The target is a ParB N-terminal domain-containing protein from Actinomycetes.

Target sequence: MTTNPLGLPLIDDVAGYAPRHEVTDPDKADDLAKDMAARGWQGAPLVVHRDYVQALTGVHRLAAAEEAEIAVPGVDVEELLAACDIDLWERRDSDLADLDLDEVLETLLAELPADVQTAYGIDLR

Starting binder sequence: SEERVINQFARLIRPRLIRELGERGEEVYRVMIRLFYRMLREGFEEEGGPSLSHRERLRVISRVKREFLKIVHEVIDRVKEEERQ

Predicted complex (target, then binder):
């Protein structure tokens, strides 16, 4: 069951988006793939940057879903930030103007309420 | 399937380039998508070609998507820098 406590618009399948990192824990990815093969997608959608074709969260879940051959639900990071009253481009054009986009995204995701970060699987380290 | 992931990624890159580069984006896309498929082919061959398992092929695809996307961003930045001159 896909959770979505903020009710953000869902992207049906983001399996083609590029992850930011390699899988670092292959046993975790293997366990997730077995669970997904049995139960489908569980938990929060991946957070993606839609316009940049990049998946920002869920490196292990993405790898697992690819192996299990299931659709990967996503939400756009700009909409997630906006739901928490953060305007990505306004911030990039003002107090974060010296940062590149990856740094901007890391900074703004860290400003989300902690319960929102947990709910959407945001772990920047 | 592998083909689904590859084709979805490729389809999403085109509007990304057109959004950032306007009409020049179509021409840049035509050049860059050939590079993407070349990087995939070379990645598969480097890692074992026909002997690769499905999981190993998915790992190559994942790595190539990451590497290619970095190149896309560098190209966008370079073209925009040239336009400012």
């Amino acid at each position: 069951m896909t959770t979505n406590p903020l009710g953000l618009p869902l992207i049906d399948d983001v399996a083609g988006y590029a992850p930011r990192h390699e899988v670092t824990d292959p046993d975790k990815a293997d366990d997730l793939a077995k669970d997904m093969a049995a139960r489908g997608w569980q938990g929060a959608p991946l957070v993606v940057h839609r316009d940049y074709v990049q998946a920002l969260t869920g490196v292990h879940r993405l790898a697992a879903a690819e192996e299990a051959e299931i659709a990967v639900p996503g939400v756009d990071v700009e909409e997630l930030l906006a739901a928490c009253d953060i305007d990505l481009w306004e911030r990039r054009d003002s107090d974060l103007a010296d940062l590149d986009l990856d740094e901007v995204l890391e900074t703004l995701l860290a400003e989300l309420p902690a319960d929102v970060q947990t709910a959407y699987g945001i772990d920047l380290r | 399937s592998e083909e689904r992931v590859i084709n979805q990624f490729a389809r999403l890159i085109r509007p990304r380039l057109i959004r950032e580069l306007g009409e020049r984006g179509e021409e840049v896309y035509r050049v860059m998508i050939r590079l993407f498929y070349r990087m995939l082919r070379e990645g598969f061959e480097e890692e074992g070609g026909p002997s690769l398992s499905h999981r190993e092929r998915l790992r190559v695809i994942s790595r190539v998507k990451r590497e290619f996307l970095k190149i896309v961003h560098e190209v966008i930045d370079r073209v925009k820098e040239e336009e400012r001159q």

All structures here are modeled, so every effect on binding is a prediction rather than a measurement.

## Variant 1

The verdict on V to I at position 5, Q to E at position 8 and L to M at position 12 is sharply reduced predicted binding. In the parent sequence, these first-helix residues meet target A15 and E66, the D13–G16 backbone, and Y17 and V53, respectively. The variant has no reliable bound structure, although repulsion between E8 and target D13 is a plausible liability.

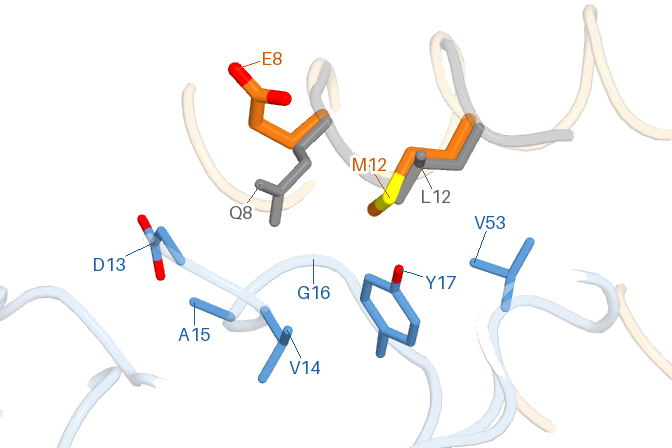
The mutations to E8 and M12 near target D13–Y17 and V53, with old side chains gray, new ones orange and target residues blue. Here and below, any dashes link polar atoms that lie close in one sampled model; some don't hold up in repeat predictions, and the text doesn't count them.

## Variant 2

In predicted binding, R to M at position 4 with L to S at position 12 is a long step backward. Methionine cannot reproduce the salt bridge from R4 to target D13, and serine lacks the hydrophobic bulk that L12 sets against target Y17 and V53. Either could matter, as no dependable complex emerges.

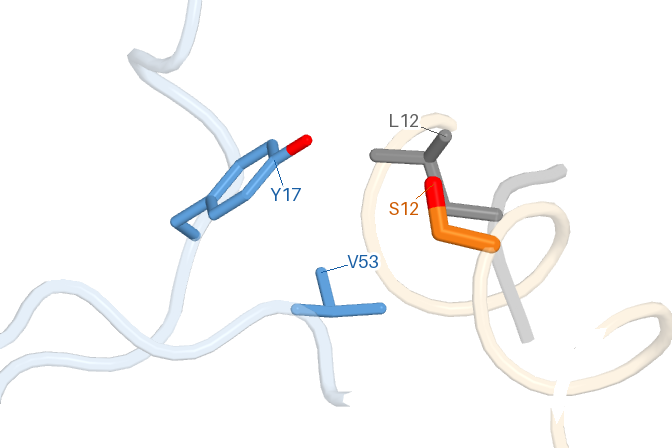
L to S at position 12, beside target Y17 and V53.

## Variant 3

For R to Q at position 66 and H to L at position 73, predicted binding decreases steeply. In the third helix, R66 lies along the target's P19–E22 loop, whereas H73 only grazes target Y52. This makes position 66 the likelier cause, but the variant's placement is too uncertain to tell.

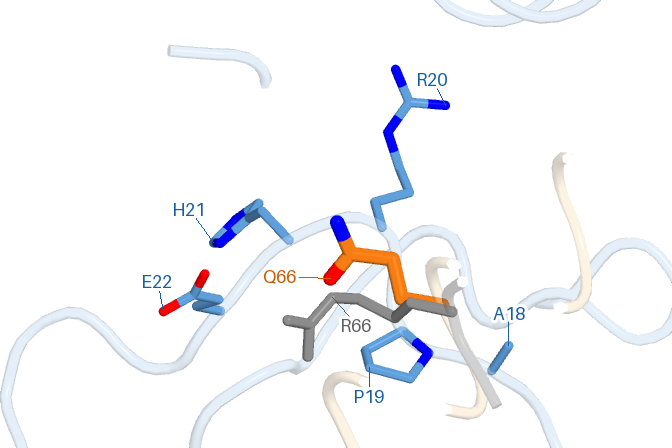
R to Q at position 66, beside target A18–E22.

## Variant 4

The binder receives L to M at position 58 and R to E at position 66, and the predicted outcome is a large decline. M58 keeps contact with target E66 but loses E67. The new glutamate still meets target P19–H21 but leaves E22, perhaps through charge repulsion. Binder R55 also loses its salt bridge to target E67.

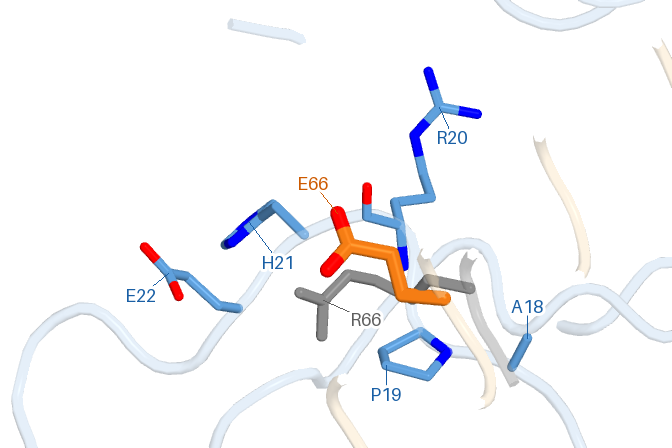
R to E at position 66, with target A18–E22.

## Variant 5

Together, Q to R at position 8, Y to D at position 37 and R to Y at position 66 rate as a heavy loss for modeled binding. R8 gains a salt bridge to target D13 but gives up backbone hydrogen bonds to A15 and G16, while Y66 loses target R20. Position 37 makes no lasting target contact, so any effect there is presumably on the binder's fold.

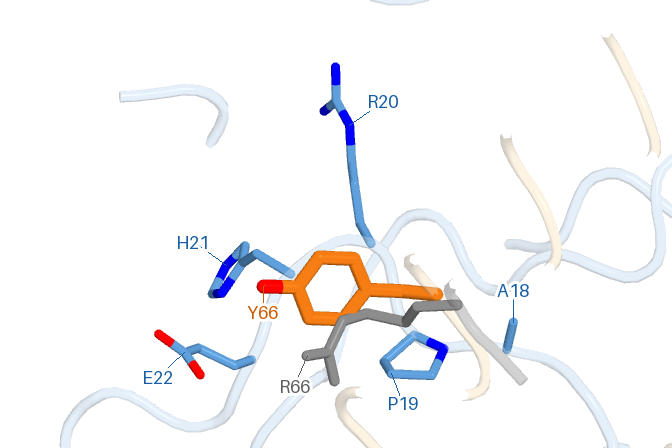
R to Y at position 66, alongside target A18–E22.

## Variant 6

The predicted verdict on Q to E at position 8, R to H at position 16 and R to E at position 19 is much weaker binding. E8 loses the glutamine's hydrogen bonds to the target backbone, and E19 loses the salt bridge to target D51. H16 keeps a backbone bond to D51 but shifts from target Y52 to V53. Adding negative charge opposite an acidic surface is probably costly.

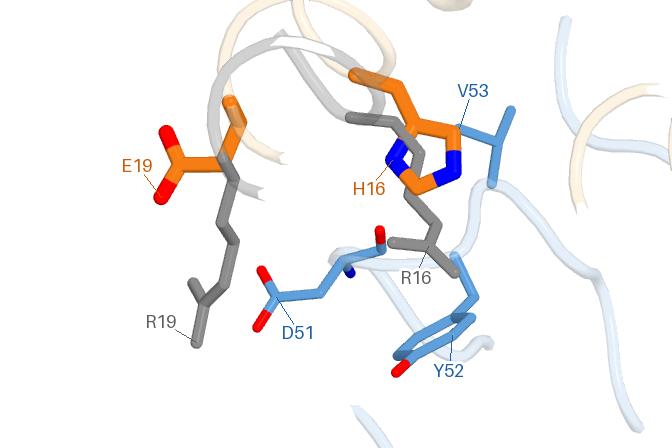
The mutations to H16 and E19, near target D51, Y52 and V53.

## Variant 7

Relative to the parent sequence, R to A at position 16 with L to M at position 58 is a major setback in predicted binding. Alanine loses the arginine's backbone bond to target D51 and its packing against Y52, and M58 only brushes target E66 and E67. Binder E20 also comes close to the like-charged D51. Both helices appear to loosen their hold.

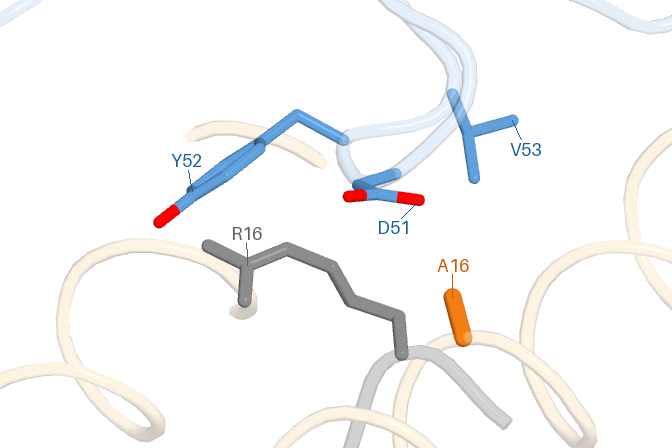
R to A at position 16, opposite target D51–V53.

## Variant 8

With E to A at position 47 and H to R at position 54, predicted binding increases. H54 scarcely reaches target E69, whereas R54 forms salt bridges with E67 and E69 and hydrogen bonds to the backbone of target E66 and E67. A long, positive side chain suits this acidic patch. Position 47 lies outside the interface, so R54 is the likelier source of the gain, though it is not tested alone. Both mutations enter the parent sequence.

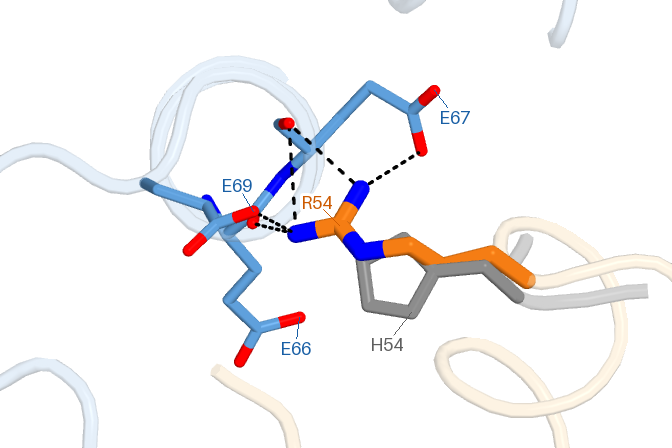
H to R at position 54, beside target E66, E67 and E69.

## Variant 9

The mutations are R to K at position 4, F to V at position 9 and R to E at position 66, and the expected result is a severe decline in binding. No credible bound arrangement is found. Lysine preserves the charge facing target D13, but valine offers less surface to target G16 and V53, and glutamate again brings negative charge toward target E22.

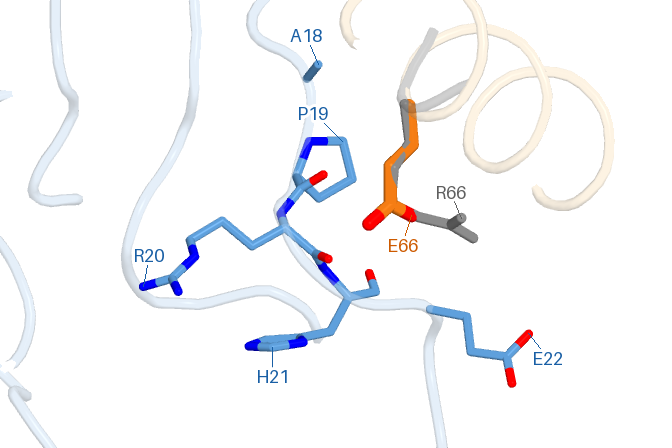
R to E at position 66 near target A18–E22, with the variant superimposed on the parent's pose.

## Variant 10

The pairing of L to M at position 12 and L to N at position 69 counts strongly against predicted binding. M12 retains target Y17 and V53. N69 trades packing against target Q54 for contact with A18 and a backbone bond to Y52. The contacts do not readily explain so large a drop, although shielding a polar amide from water may cost more than the new bond returns.

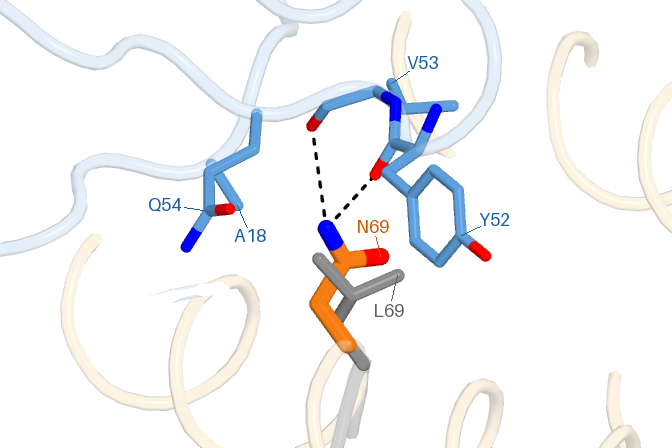
L to N at position 69, among target A18 and Y52–Q54.

## Variant 11

The verdict on V to I at position 5 and R to M at position 66 is improved predicted binding. I5 keeps target A15 and extends to target E66. M66 exchanges target R20 for P19 while keeping H21 and E22. Its flexible, uncharged chain may settle well along this loop. Since I5 also appears in variant 1, its own contribution is uncertain. Both mutations are carried forward.

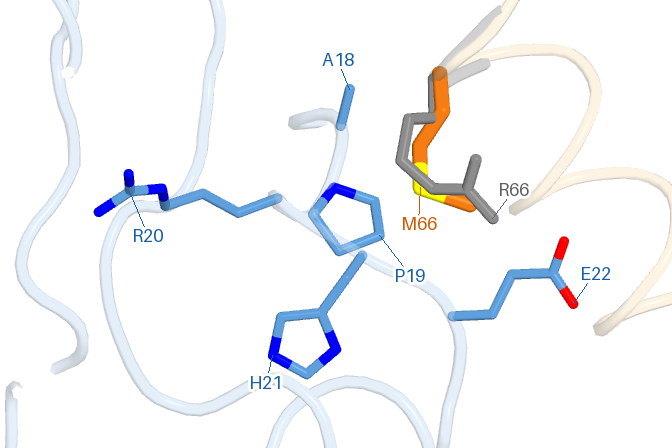
R to M at position 66, along target A18–E22.

## Variant 12

For computed binding, R to L at position 4, R to S at position 16 and R to V at position 54 amount to a large step backward. L4 and V54 lose contact with the target, removing salt bridges to D13, E67 and E69. S16 swaps packing against target Y52 for a backbone bond to D51. The loss of positive charge is a likely cause.

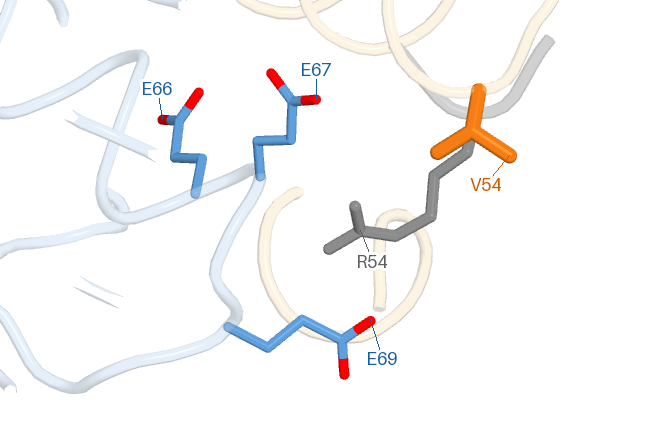
R to V at position 54, opposite target E66, E67 and E69.

## Variant 13

Under F to W at position 9 and H to N at position 73, predicted binding falls markedly. The larger ring keeps target V53 but moves from G16 to A18, and N73 largely withdraws from target Y52. Binder I5 and Q8 both lose their hold on target A15, suggesting that tryptophan may displace the first helix.

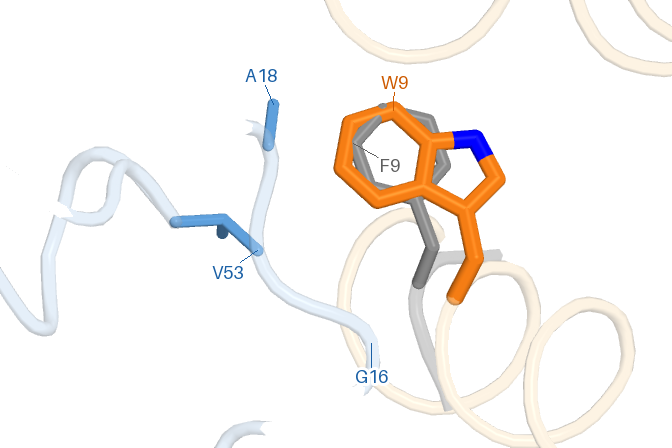
F to W at position 9, near target G16, A18 and V53.

## Variant 14

The binder takes L to A at position 12 and K to A at position 65, and the modeled outcome is a steep decline in binding. The complex cannot be placed with confidence. Alanine can replace neither the packing of L12 against target Y17 and V53 nor the bonds from K65 to the target's A15–Y17 backbone and E66 side chain.

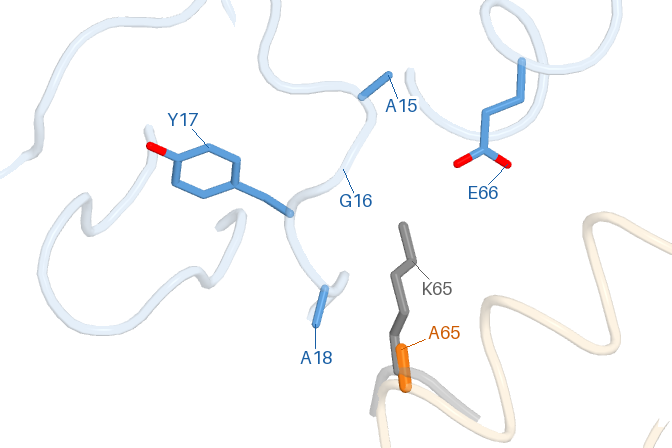
K to A at position 65 near target A15–A18 and E66, with the variant overlaid on the parent's pose.

## Variant 15

The combination of Q to K at position 8, R to L at position 59 and K to R at position 65 is a win for predicted binding. K8 adds a salt bridge to target D13, as binder R4 loses its own, and keeps backbone bonds to D13 and A15, though not G16. L59 makes hydrophobic contact with target V23, which R59 only skims. R65 retains the salt bridge to target E66 and backbone bonds to G16 and Y17, trading the bond to A15 for packing against G16. The credit cannot be divided, and all three mutations join the parent sequence.

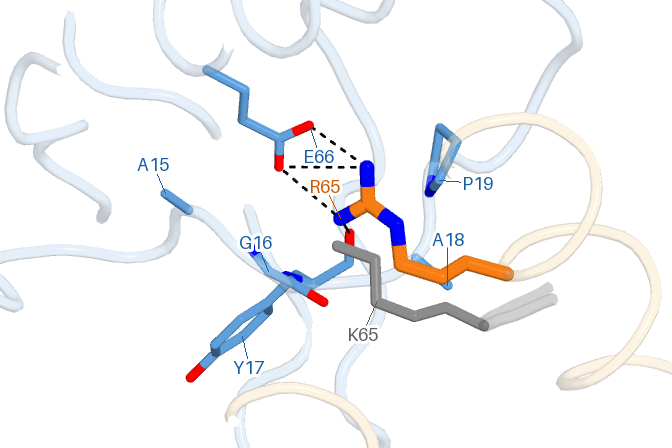
K to R at position 65, beside target A15–P19 and E66.

## Variant 16

The verdict on K to N at position 8, F to H at position 9 and R to N at position 55 is greatly reduced predicted binding. N8 loses its bonds to target D13 and A15. H9 gains a backbone bond to target G16 but leaves V53. N55 hydrogen bonds to target E67 in place of salt bridges to D30 and E67. These polar contacts seem poor substitutes for charge pairing and hydrophobic packing.

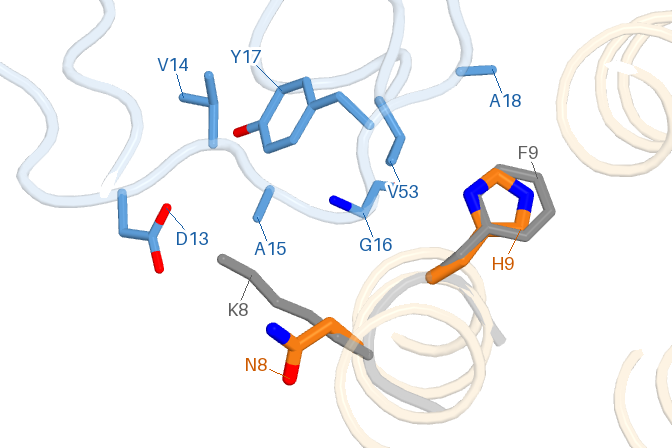
The mutations to N8 and H9, near target D13–A18 and V53.

## Variant 17

In predicted binding, R to A at position 55, S to D at position 62 and M to F at position 66 fall far behind the parent sequence. No trustworthy complex is obtained, so the causes are conjectural. Alanine cannot pair with target D30 and E67, aspartate puts charge near nonpolar target P19 and V23, and a rigid ring may fit the P19–E22 loop less well than methionine.

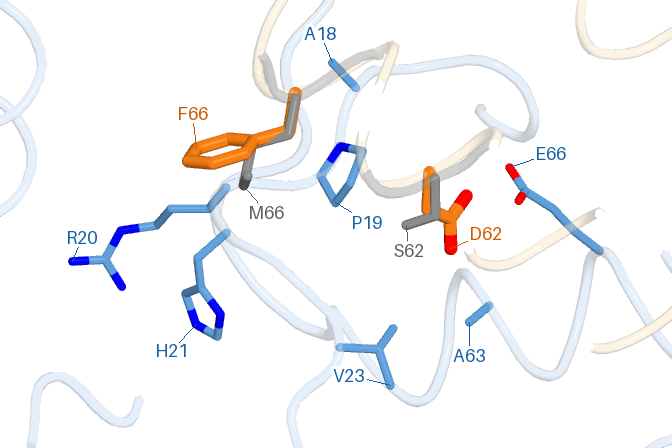
The mutations to D62 and F66, near target A18–H21, V23, A63 and E66.

## The final design

The best design is variant 15, predicted to bind far better than the starting binder. It carries I5, K8, A47, R54, L59, R65 and M66, and its interface is modeled with confidence.

Final sequence: SEERIINKFARLIRPRLIRELGERGEEVYRVMIRLFYRMLREGFEEAGGPSLSRRERLLVISRVRMEFLKIVHEVIDRVKEEERQ

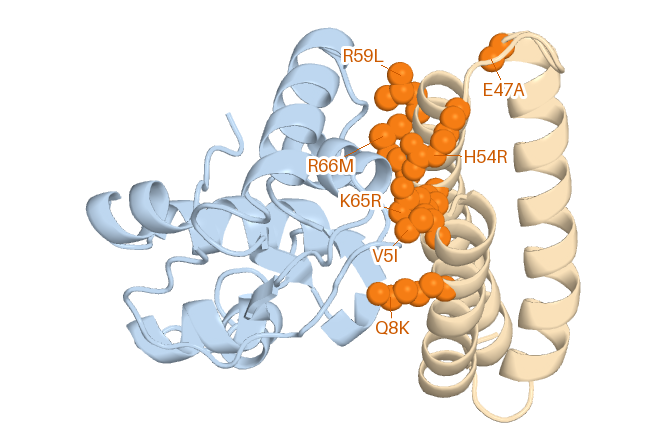
The final complex, with the target pale blue, the binder pale orange and side chains that differ from the start as orange spheres.

The predictions favor long, positive side chains opposite the target's acidic residues: binder K8 at D13, R54 and R55 at the patch formed by D30, E67 and E69, and R65 at E66. Backbone hydrogen bonds appear to matter alongside charge. Binder K8 and R65 hold the target's D13–Y17 loop, and R16 and R19 hold D51 and Y52, whereas R8 forms its salt bridge in a much poorer variant.

The models also favor well-fitted hydrophobic residues. Binder F9, L12 and I13 gather around target V53, I5 meets A15, L58 meets E67, L59 meets V23, M66 follows P19–E22, and L69 rests on A18 and Q54. They disfavor acidic residues at binder positions 8, 19 and 66, shortening at 16, 54, 55 and 65, aromatic rings at 66, and the replacements tried for F9, L12, L58 and L69. Because every variant combines mutations, these preferences remain inferences, firmest where a pattern recurs.